The starting design is a nanobody against Cysteine-rich CPXCG, a bacterial protein. Both chains are numbered sequentially, without antibody numbering conventions.

Target: MSDETFDDQDEWRPEDDEAPIVASPGELTPLPYSCAACGEINETQLDLSGGYTQEYVEDCTVCCRPNILTIAVDEESLEVSISNELEYDC

Starting nanobody: QVQLVESGGGLVQAGGSLRLSCAASGATLRNYIITWFRQAPGKEREFVAAVILALGSETYLPSVKGRFTISRDNAKNTVYLQMSSLKPEDTAVYYCGGYRLSNADPDKGDYYWGQGTQVTVSS

Folding the sequences together gives this model.
């Protein structure tokens, strides 16, 4: 979130390059993932109303191989983690 | 402009280990997906592993999962691929590619490749 709050009176942000992706209640959160078959970048839309632990399948937009997405959201910080693997029955 | 340089390849016995490096210059890697691909002679390029640096999310080809691990060193702006339990079928030229997250179209813009590093696993 680039805002005037870090408008660098002291311009000290040495390595804030790992800020986590945080879910927002009431909004979809776009999450990228790489297809586990072909490596092509895909995007899913996390809907937090589905819970803090979700698992569902999406087909890769390039190779059409189905990926099982596993998404975990920390209930306090709302930090998101995502992992994916190929669904066995292509 | 972003440049990616692979290093760390070599000749190794089956069962051995190597660590490949993907060093970036010209941008911090924060907004990038770093992907490792490999290509053996006469074969198509094959996905190996990826990390989405903003999420810390790692994805692995099933045949390398558990044997290969991605790590990073933010101070060096570098992503590593630790390869263990190497097999002759892992022999290939390994490439790292970078893709900027703000570009969702896979045929567009900010997609970068290194020159590749040879990995040879002897039986």
């Amino acid at each position: 979130m680039s805002d005037e709050t870090f408008d660098d009176q002291d311009e000290w942000r040495p390595e804030d390059d790992e800020a986590p992706i945080v879910a927002s209640p009431g909004e979809l959160t776009p999450l990228p993932y790489s297809c586990a078959a072909c490596g092509e970048i895909n995007e899913t839309q996390l809907d937090l109303s589905g819970g803090y632990t979700q698992e569902y399948v999406e087909d890769c937009t390039v190779c059409c191989r189905p990926n099982i997405l596993t998404i975990a959201v920390d209930e306090e910080s709302l930090e998101v983690s995502i992992s994916n693997e190929l669904e066995y029955d292509c | 402009q972003v440049q990616l340089v692979e290093s760390g390849g070599g000749l190794v016995q089956a069962g051995g280990s190597l660590r490949l490096s993907c060093a970036a210059s010209g941008a911090t890697l924060r907004n990038y997906i770093i992907t490792w691909f490999r290509q053996a002679p006469g074969k198509e390029r094959e996905f190996v592993a990826a990390v989405i640096l903003a999420l810390g999310s790692e994805t692995y080809l099933p045949s390398v999962k558990g044997r290969f691990t991605i790590s990073r060193d933010n101070a060096k702006n570098t992503v590593y691929l630790q390869m263990s339990s190497l097999k002759p079928e892992d022999t290939a030229v390994y490439y790292c590619g970078g893709y900027r997250l703000s570009n969702a179209d896979p045929d567009k813009g900010d997609y970068y490749w290194g020159q590749g590093t040879q990995v040879t696993v002897s039986s």

The nanobody's CDR2 lies against target strands. I52 contacts target P32 and Y33, L55 contacts target I21 and P32, and S57 and T59 hydrogen-bond to the target's I82 backbone and N84, respectively. Binder I33 and Y99 meet target I41, framework F47 covers target A36, C38 and G39, and R30 in CDR1 reaches target D17.

All structures and effects here come from comparing computed models, not from measurement. Each mutant is made from, and judged against, the template: the best design so far.

## Mutant 1

What does A50E+L55Q do in CDR2? It comes out behind in the prediction, with no reliable pose. Binder A50 only grazed target S34, while L55 lay against target I21 and P32. Added charge and polarity may suit this largely nonpolar surface poorly.

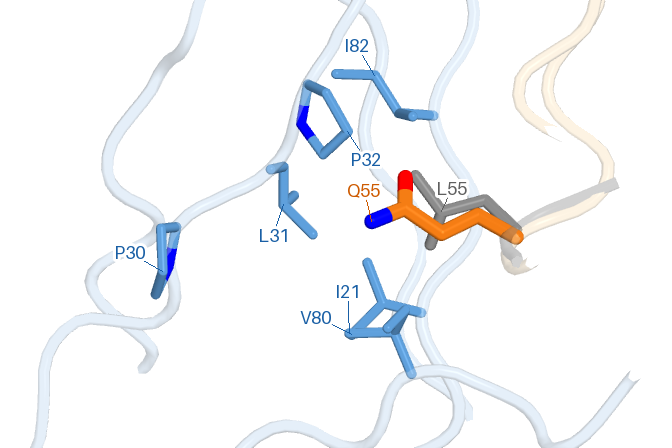
L55Q, overlaid on the earlier pose near target I21 and P32, with the old side chain gray, the new one orange and target residues blue. Each close-up shows one of several predicted models, with close polar atoms joined by dashes; the text goes by what most predictions agree on, which may be fewer bonds.

## Mutant 2

How does A50N+A54N+S57L fare? It is computed to be unfavorable, and its pose is uncertain. Two CDR2 alanines at the target's surface grow larger and polar, and leucine lacks the hydroxyl that S57 offered the target's I82 backbone. Any of these could be responsible.

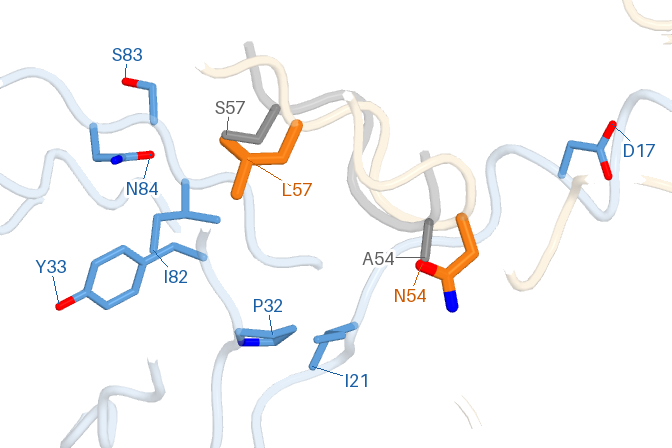
S57L and A54N with target I21, P32 and I82.

## Mutant 3

And R30I+L55R+S57A? This comes out behind, without a dependable placement. Binder R30 had contacted the acidic target D17, L55 a nonpolar patch, and S57 the target backbone. Each replacement gives up chemistry that seems matched to its partner.

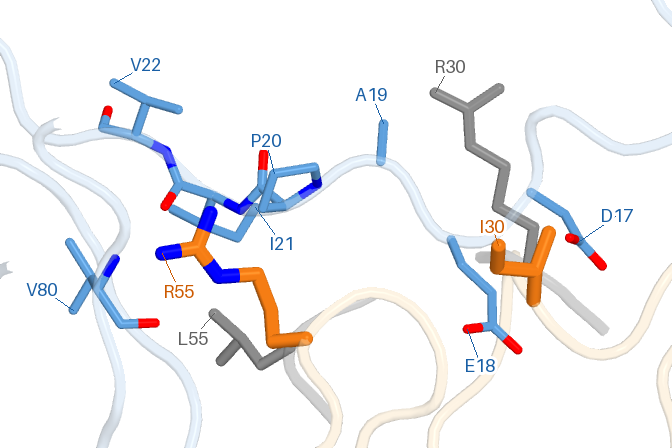
L55R and R30I, overlaid on the earlier pose near target D17, I21 and V80.

## Mutant 4

What follows from R100S in CDR3? The prediction puts it ahead, and it becomes the template. Neither arginine nor serine touches the target consistently, so contacts do not explain the gain.

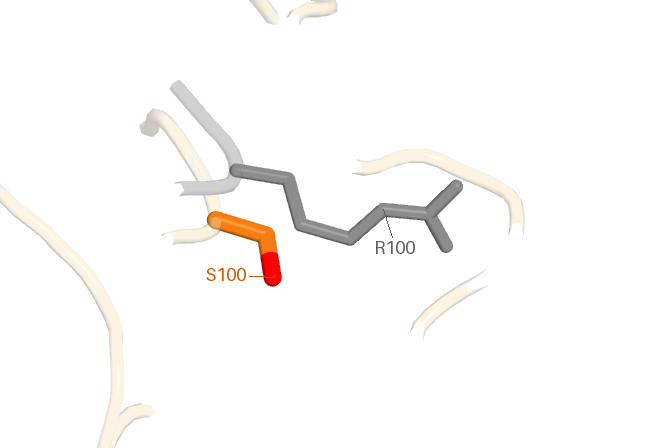
R100S, with no target residue close enough to draw.

## Mutant 5

Where does R30S+S57R+L101V land? Far behind in the prediction, with no settled pose. Binder R30 only brushed target D17 and A19, but S57 bonded to the target's I82 backbone and L101 rested on target P32. A bulky arginine at 57 may not fit, though it is not tested alone.

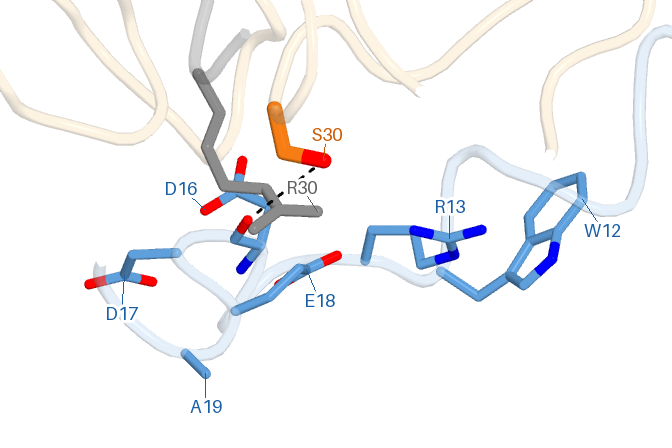
R30S with target D16, D17 and A19.

## Mutant 6

What about L53P+G56N+S102L? It is computed to be favorable and is carried forward. None of the old residues held a steady contact. P53 still has none, while N56 grazes target I82 and L102 target D17. The pose shifts, however: binder A54 now meets target I21, and L55 adds target V80 and I82. This fuller nonpolar packing plausibly explains the gain.

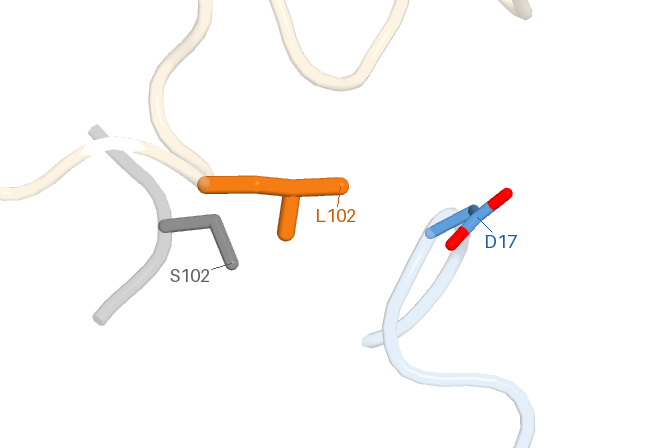
S102L with target D17.

## Mutant 7

How does N31D+Y99M+Y111W compare? It is computed to be about level, so the template stays. Binder position 31 loses contact with target D17, perhaps through repulsion between aspartates. In CDR3, M99 has less contact with target I41 than tyrosine did, while W111 keeps the aromatic contact there.

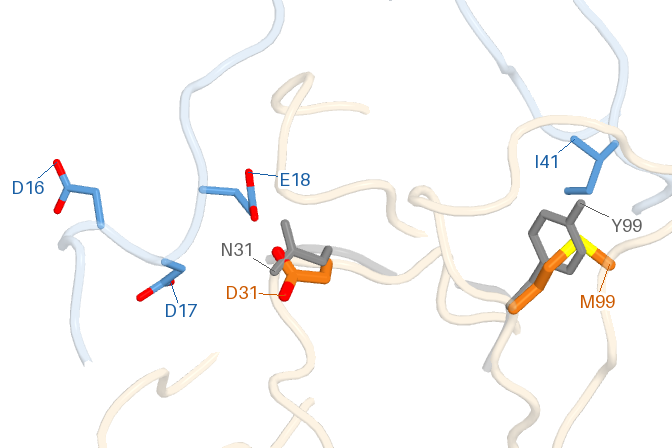
N31D and Y99M with target D17 and I41.

## Mutant 8

What happens with R30K+L55A+L101Y? The prediction is essentially unchanged, and the template stands. K30 contacts target D17 and E18 without arginine's hydrogen bond to the E18 backbone, and Y101 takes leucine's place on target P32. A55 gives up leucine's packing but forms a backbone-to-backbone hydrogen bond with target I82, while binder N56 bonds to target S81. These gains may offset the losses.

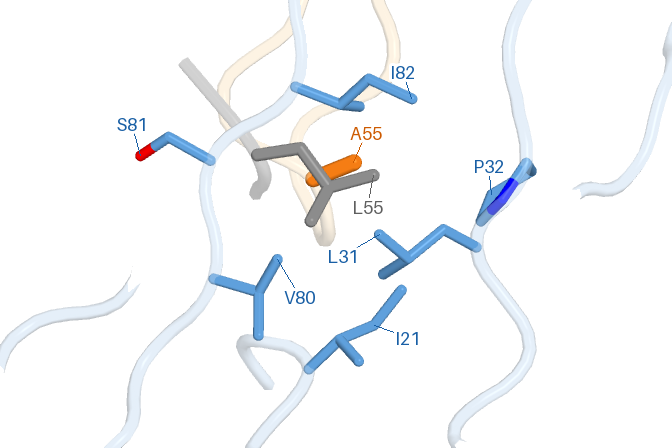
L55A with target I21, P32, V80 and I82.

## Mutant 9

What is the effect of A54V? It ties in the prediction and is not kept. Both side chains rest against target I21, so this CDR2 position seems to accept extra nonpolar bulk without profiting from it.

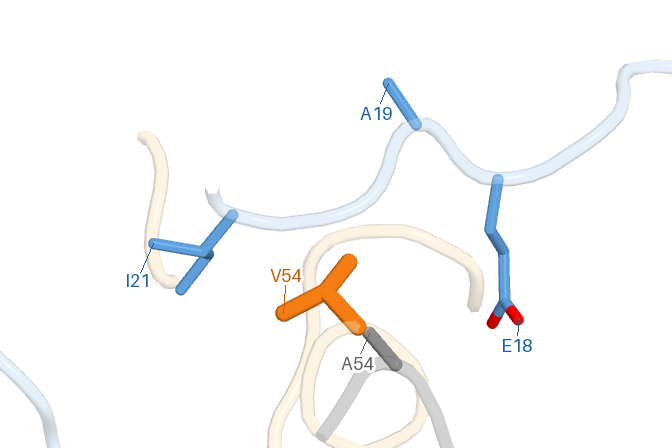
A54V with target A19 and I21.

## Mutant 10

What does S57A do alone? It is computed to be unfavorable. Alanine still lies against target I82 but cannot hydrogen-bond to its backbone, and a new contact between binder T28 and target D17 does not compensate. The serine hydroxyl appears to matter, consistent with the earlier mutants that removed it.

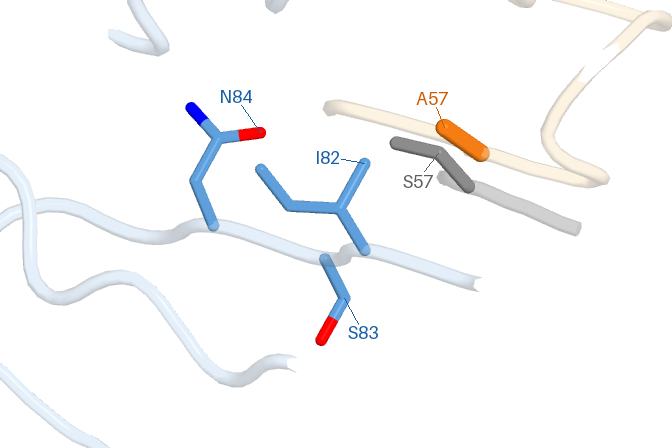
S57A with target I82 and N84.

## Mutant 11

How does Y99V+A104L+Y111W perform in CDR3? It comes out ahead and becomes the template. V99 only skims target I41, W111 maintains tyrosine's contact with it, and position 104 has no steady partner before or after. These contacts leave the gain unexplained, and Y111W was also part of the level mutant 7.

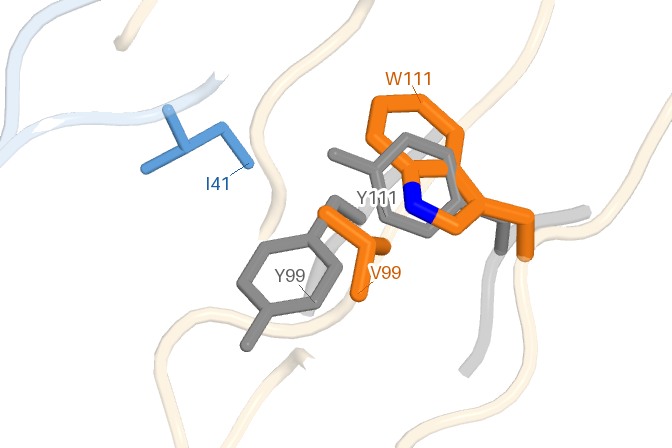
Y111W and Y99V with target I41.

## Mutant 12

What comes of L29I+N103E+P106Q+G109L? The set is computed to be favorable and is kept. Binder positions 29, 103 and 106 remain without steady contacts. L109, however, reaches target I41 where glycine did not, and binder V99 closes in on it too. Better burial of that isoleucine is a likely reason, though no substitution is isolated.

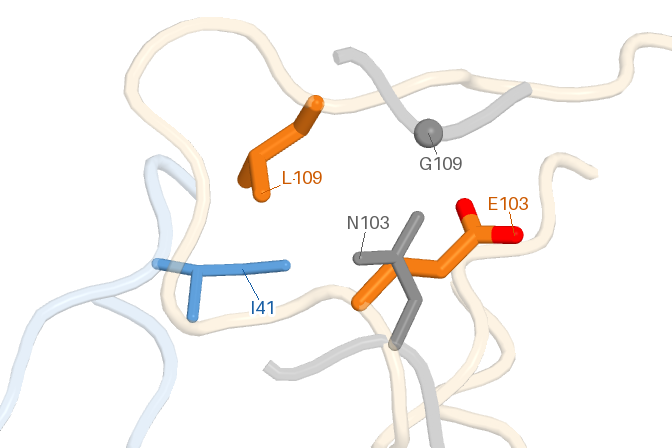
G109L and N103E with target I41.

## Mutant 13

And L55Y+V99I? This falls far behind in the prediction. Y55 hydrogen-bonds to the target's P32 backbone but loses leucine's contact with target V80 and its backbone bond with target I82. Binder S57 stops packing against I82, and both I99 and W111 draw back from target I41. The larger side chains may unseat both patches.

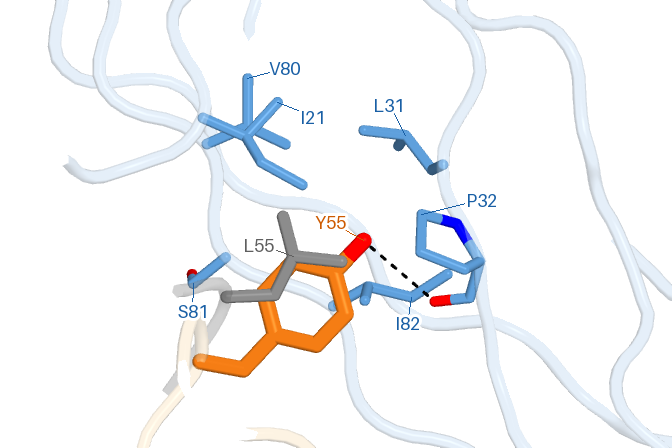
L55Y with target P32, V80 and I82.

## Mutant 14

What does A50N do by itself? It is computed to be strongly unfavorable. Asparagine hydrogen-bonds to target S34, which alanine only grazed, but binder V99 and W111 lose their packing on target I41. The new bond apparently costs more in fit than it returns.

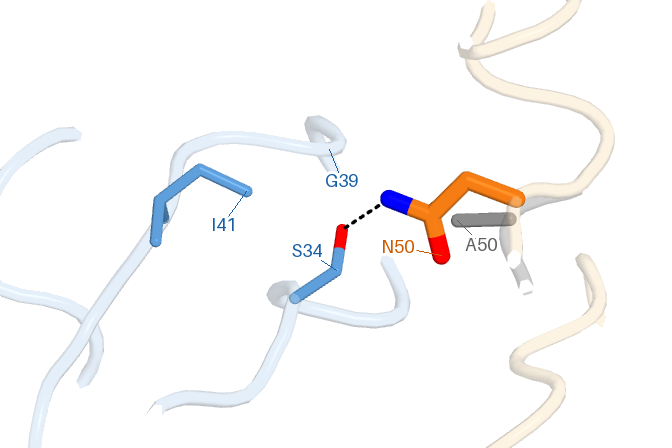
A50N with target S34, G39 and I41.

## Mutant 15

How does A50S+I52M+L55V+N56T turn out? The prediction places it far behind. S50 bonds to target S34, and M52 keeps isoleucine's contacts with target P32 and Y33. But V55 loses all of leucine's steady contacts, including the backbone bond, and T56 no longer brushes target S81 and I82. Binder A54, S57 and V99 also lose packing, suggesting a broadly loosened interface.

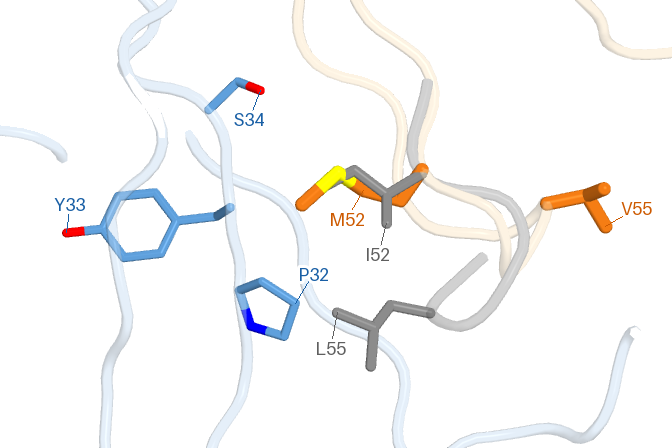
L55V and I52M, with the old binder overlaid on the new pose near target P32, Y33 and S34.

## Mutant 16

What about T28S+D107G? It comes out ahead and is adopted. S28 in CDR1 just reaches target D16, where threonine had no steady contact, and position 107 in CDR3 has none either way. Binder V99 and L104 actually lose packing, so contacts do not account for the result. Removing a negative charge might help against this acidic target.

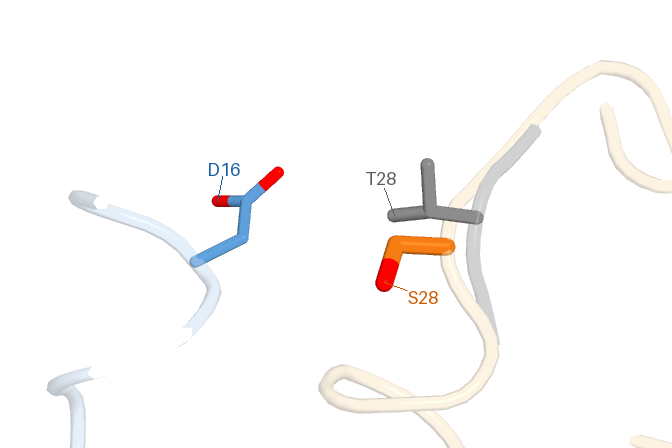
T28S with target D16.

## Mutant 17

Where does I52V+L55R+L104I land? It is computed to be highly unfavorable. V52 weakens the contact with target Y33, and I104, like leucine, only grazes target I41. R55 trades leucine's packing and backbone bond for glancing contacts along target E79 to I82, and binder F47 loses target A37. A long, charged side chain seems ill suited to leucine's nonpolar site.

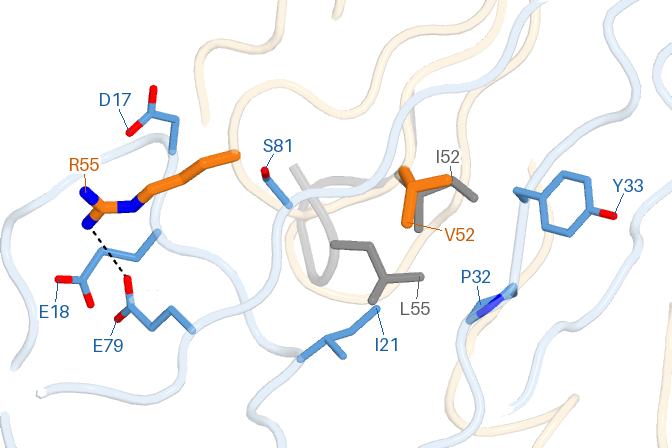
L55R and I52V, with the old binder overlaid on the new pose near target I21, P32, Y33 and E79.

## What the target wants

The best design is mutant 16, which also carries the substitutions of mutants 4, 6, 11 and 12. It comes out far ahead of the start in the prediction, with a well-defined modelled interface.

Final nanobody: QVQLVESGGGLVQAGGSLRLSCAASGASIRNYIITWFRQAPGKEREFVAAVIPALNSETYLPSVKGRFTISRDNAKNTVYLQMSSLKPEDTAVYYCGGVSLLELDQGKLDWYWGQGTQVTVSS

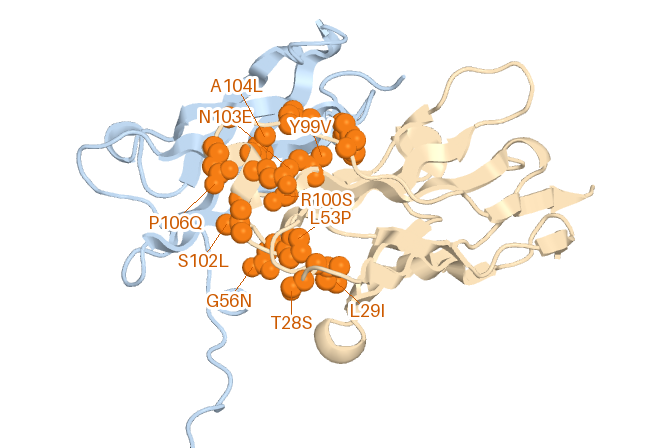
The final complex, with the target pale blue, the binder pale orange and side chains that differ from the start as orange spheres.

The predictions favor a CDR2 seated closely against the target's strands. Binder S57 supplies a small hydroxyl for the target's I82 backbone. L55 pairs its backbone with that same residue and covers target I21, P32, V80 and I82, although alanine is tolerated in one combination. Beside them, binder I52 meets target Y33, alanine or valine at 54 meets target I21, and T59 bonds to target N84.

Nonpolar side chains, binder I33 and W111, cover target I41, while framework F47 lies over target A36 to G39. At the edges, binder R30 and K65 form salt bridges with target D17 and E85, and binder N31 bonds to target D16.

The predictions argue against removing the binder's S57 hydroxyl or replacing A50 with a polar residue, even one that gains a hydrogen bond. Mutants with glutamine, arginine, tyrosine or valine at binder position 55 also fall behind, always alongside other substitutions. The computed gains come instead from changing residues around this core while leaving its side chains intact.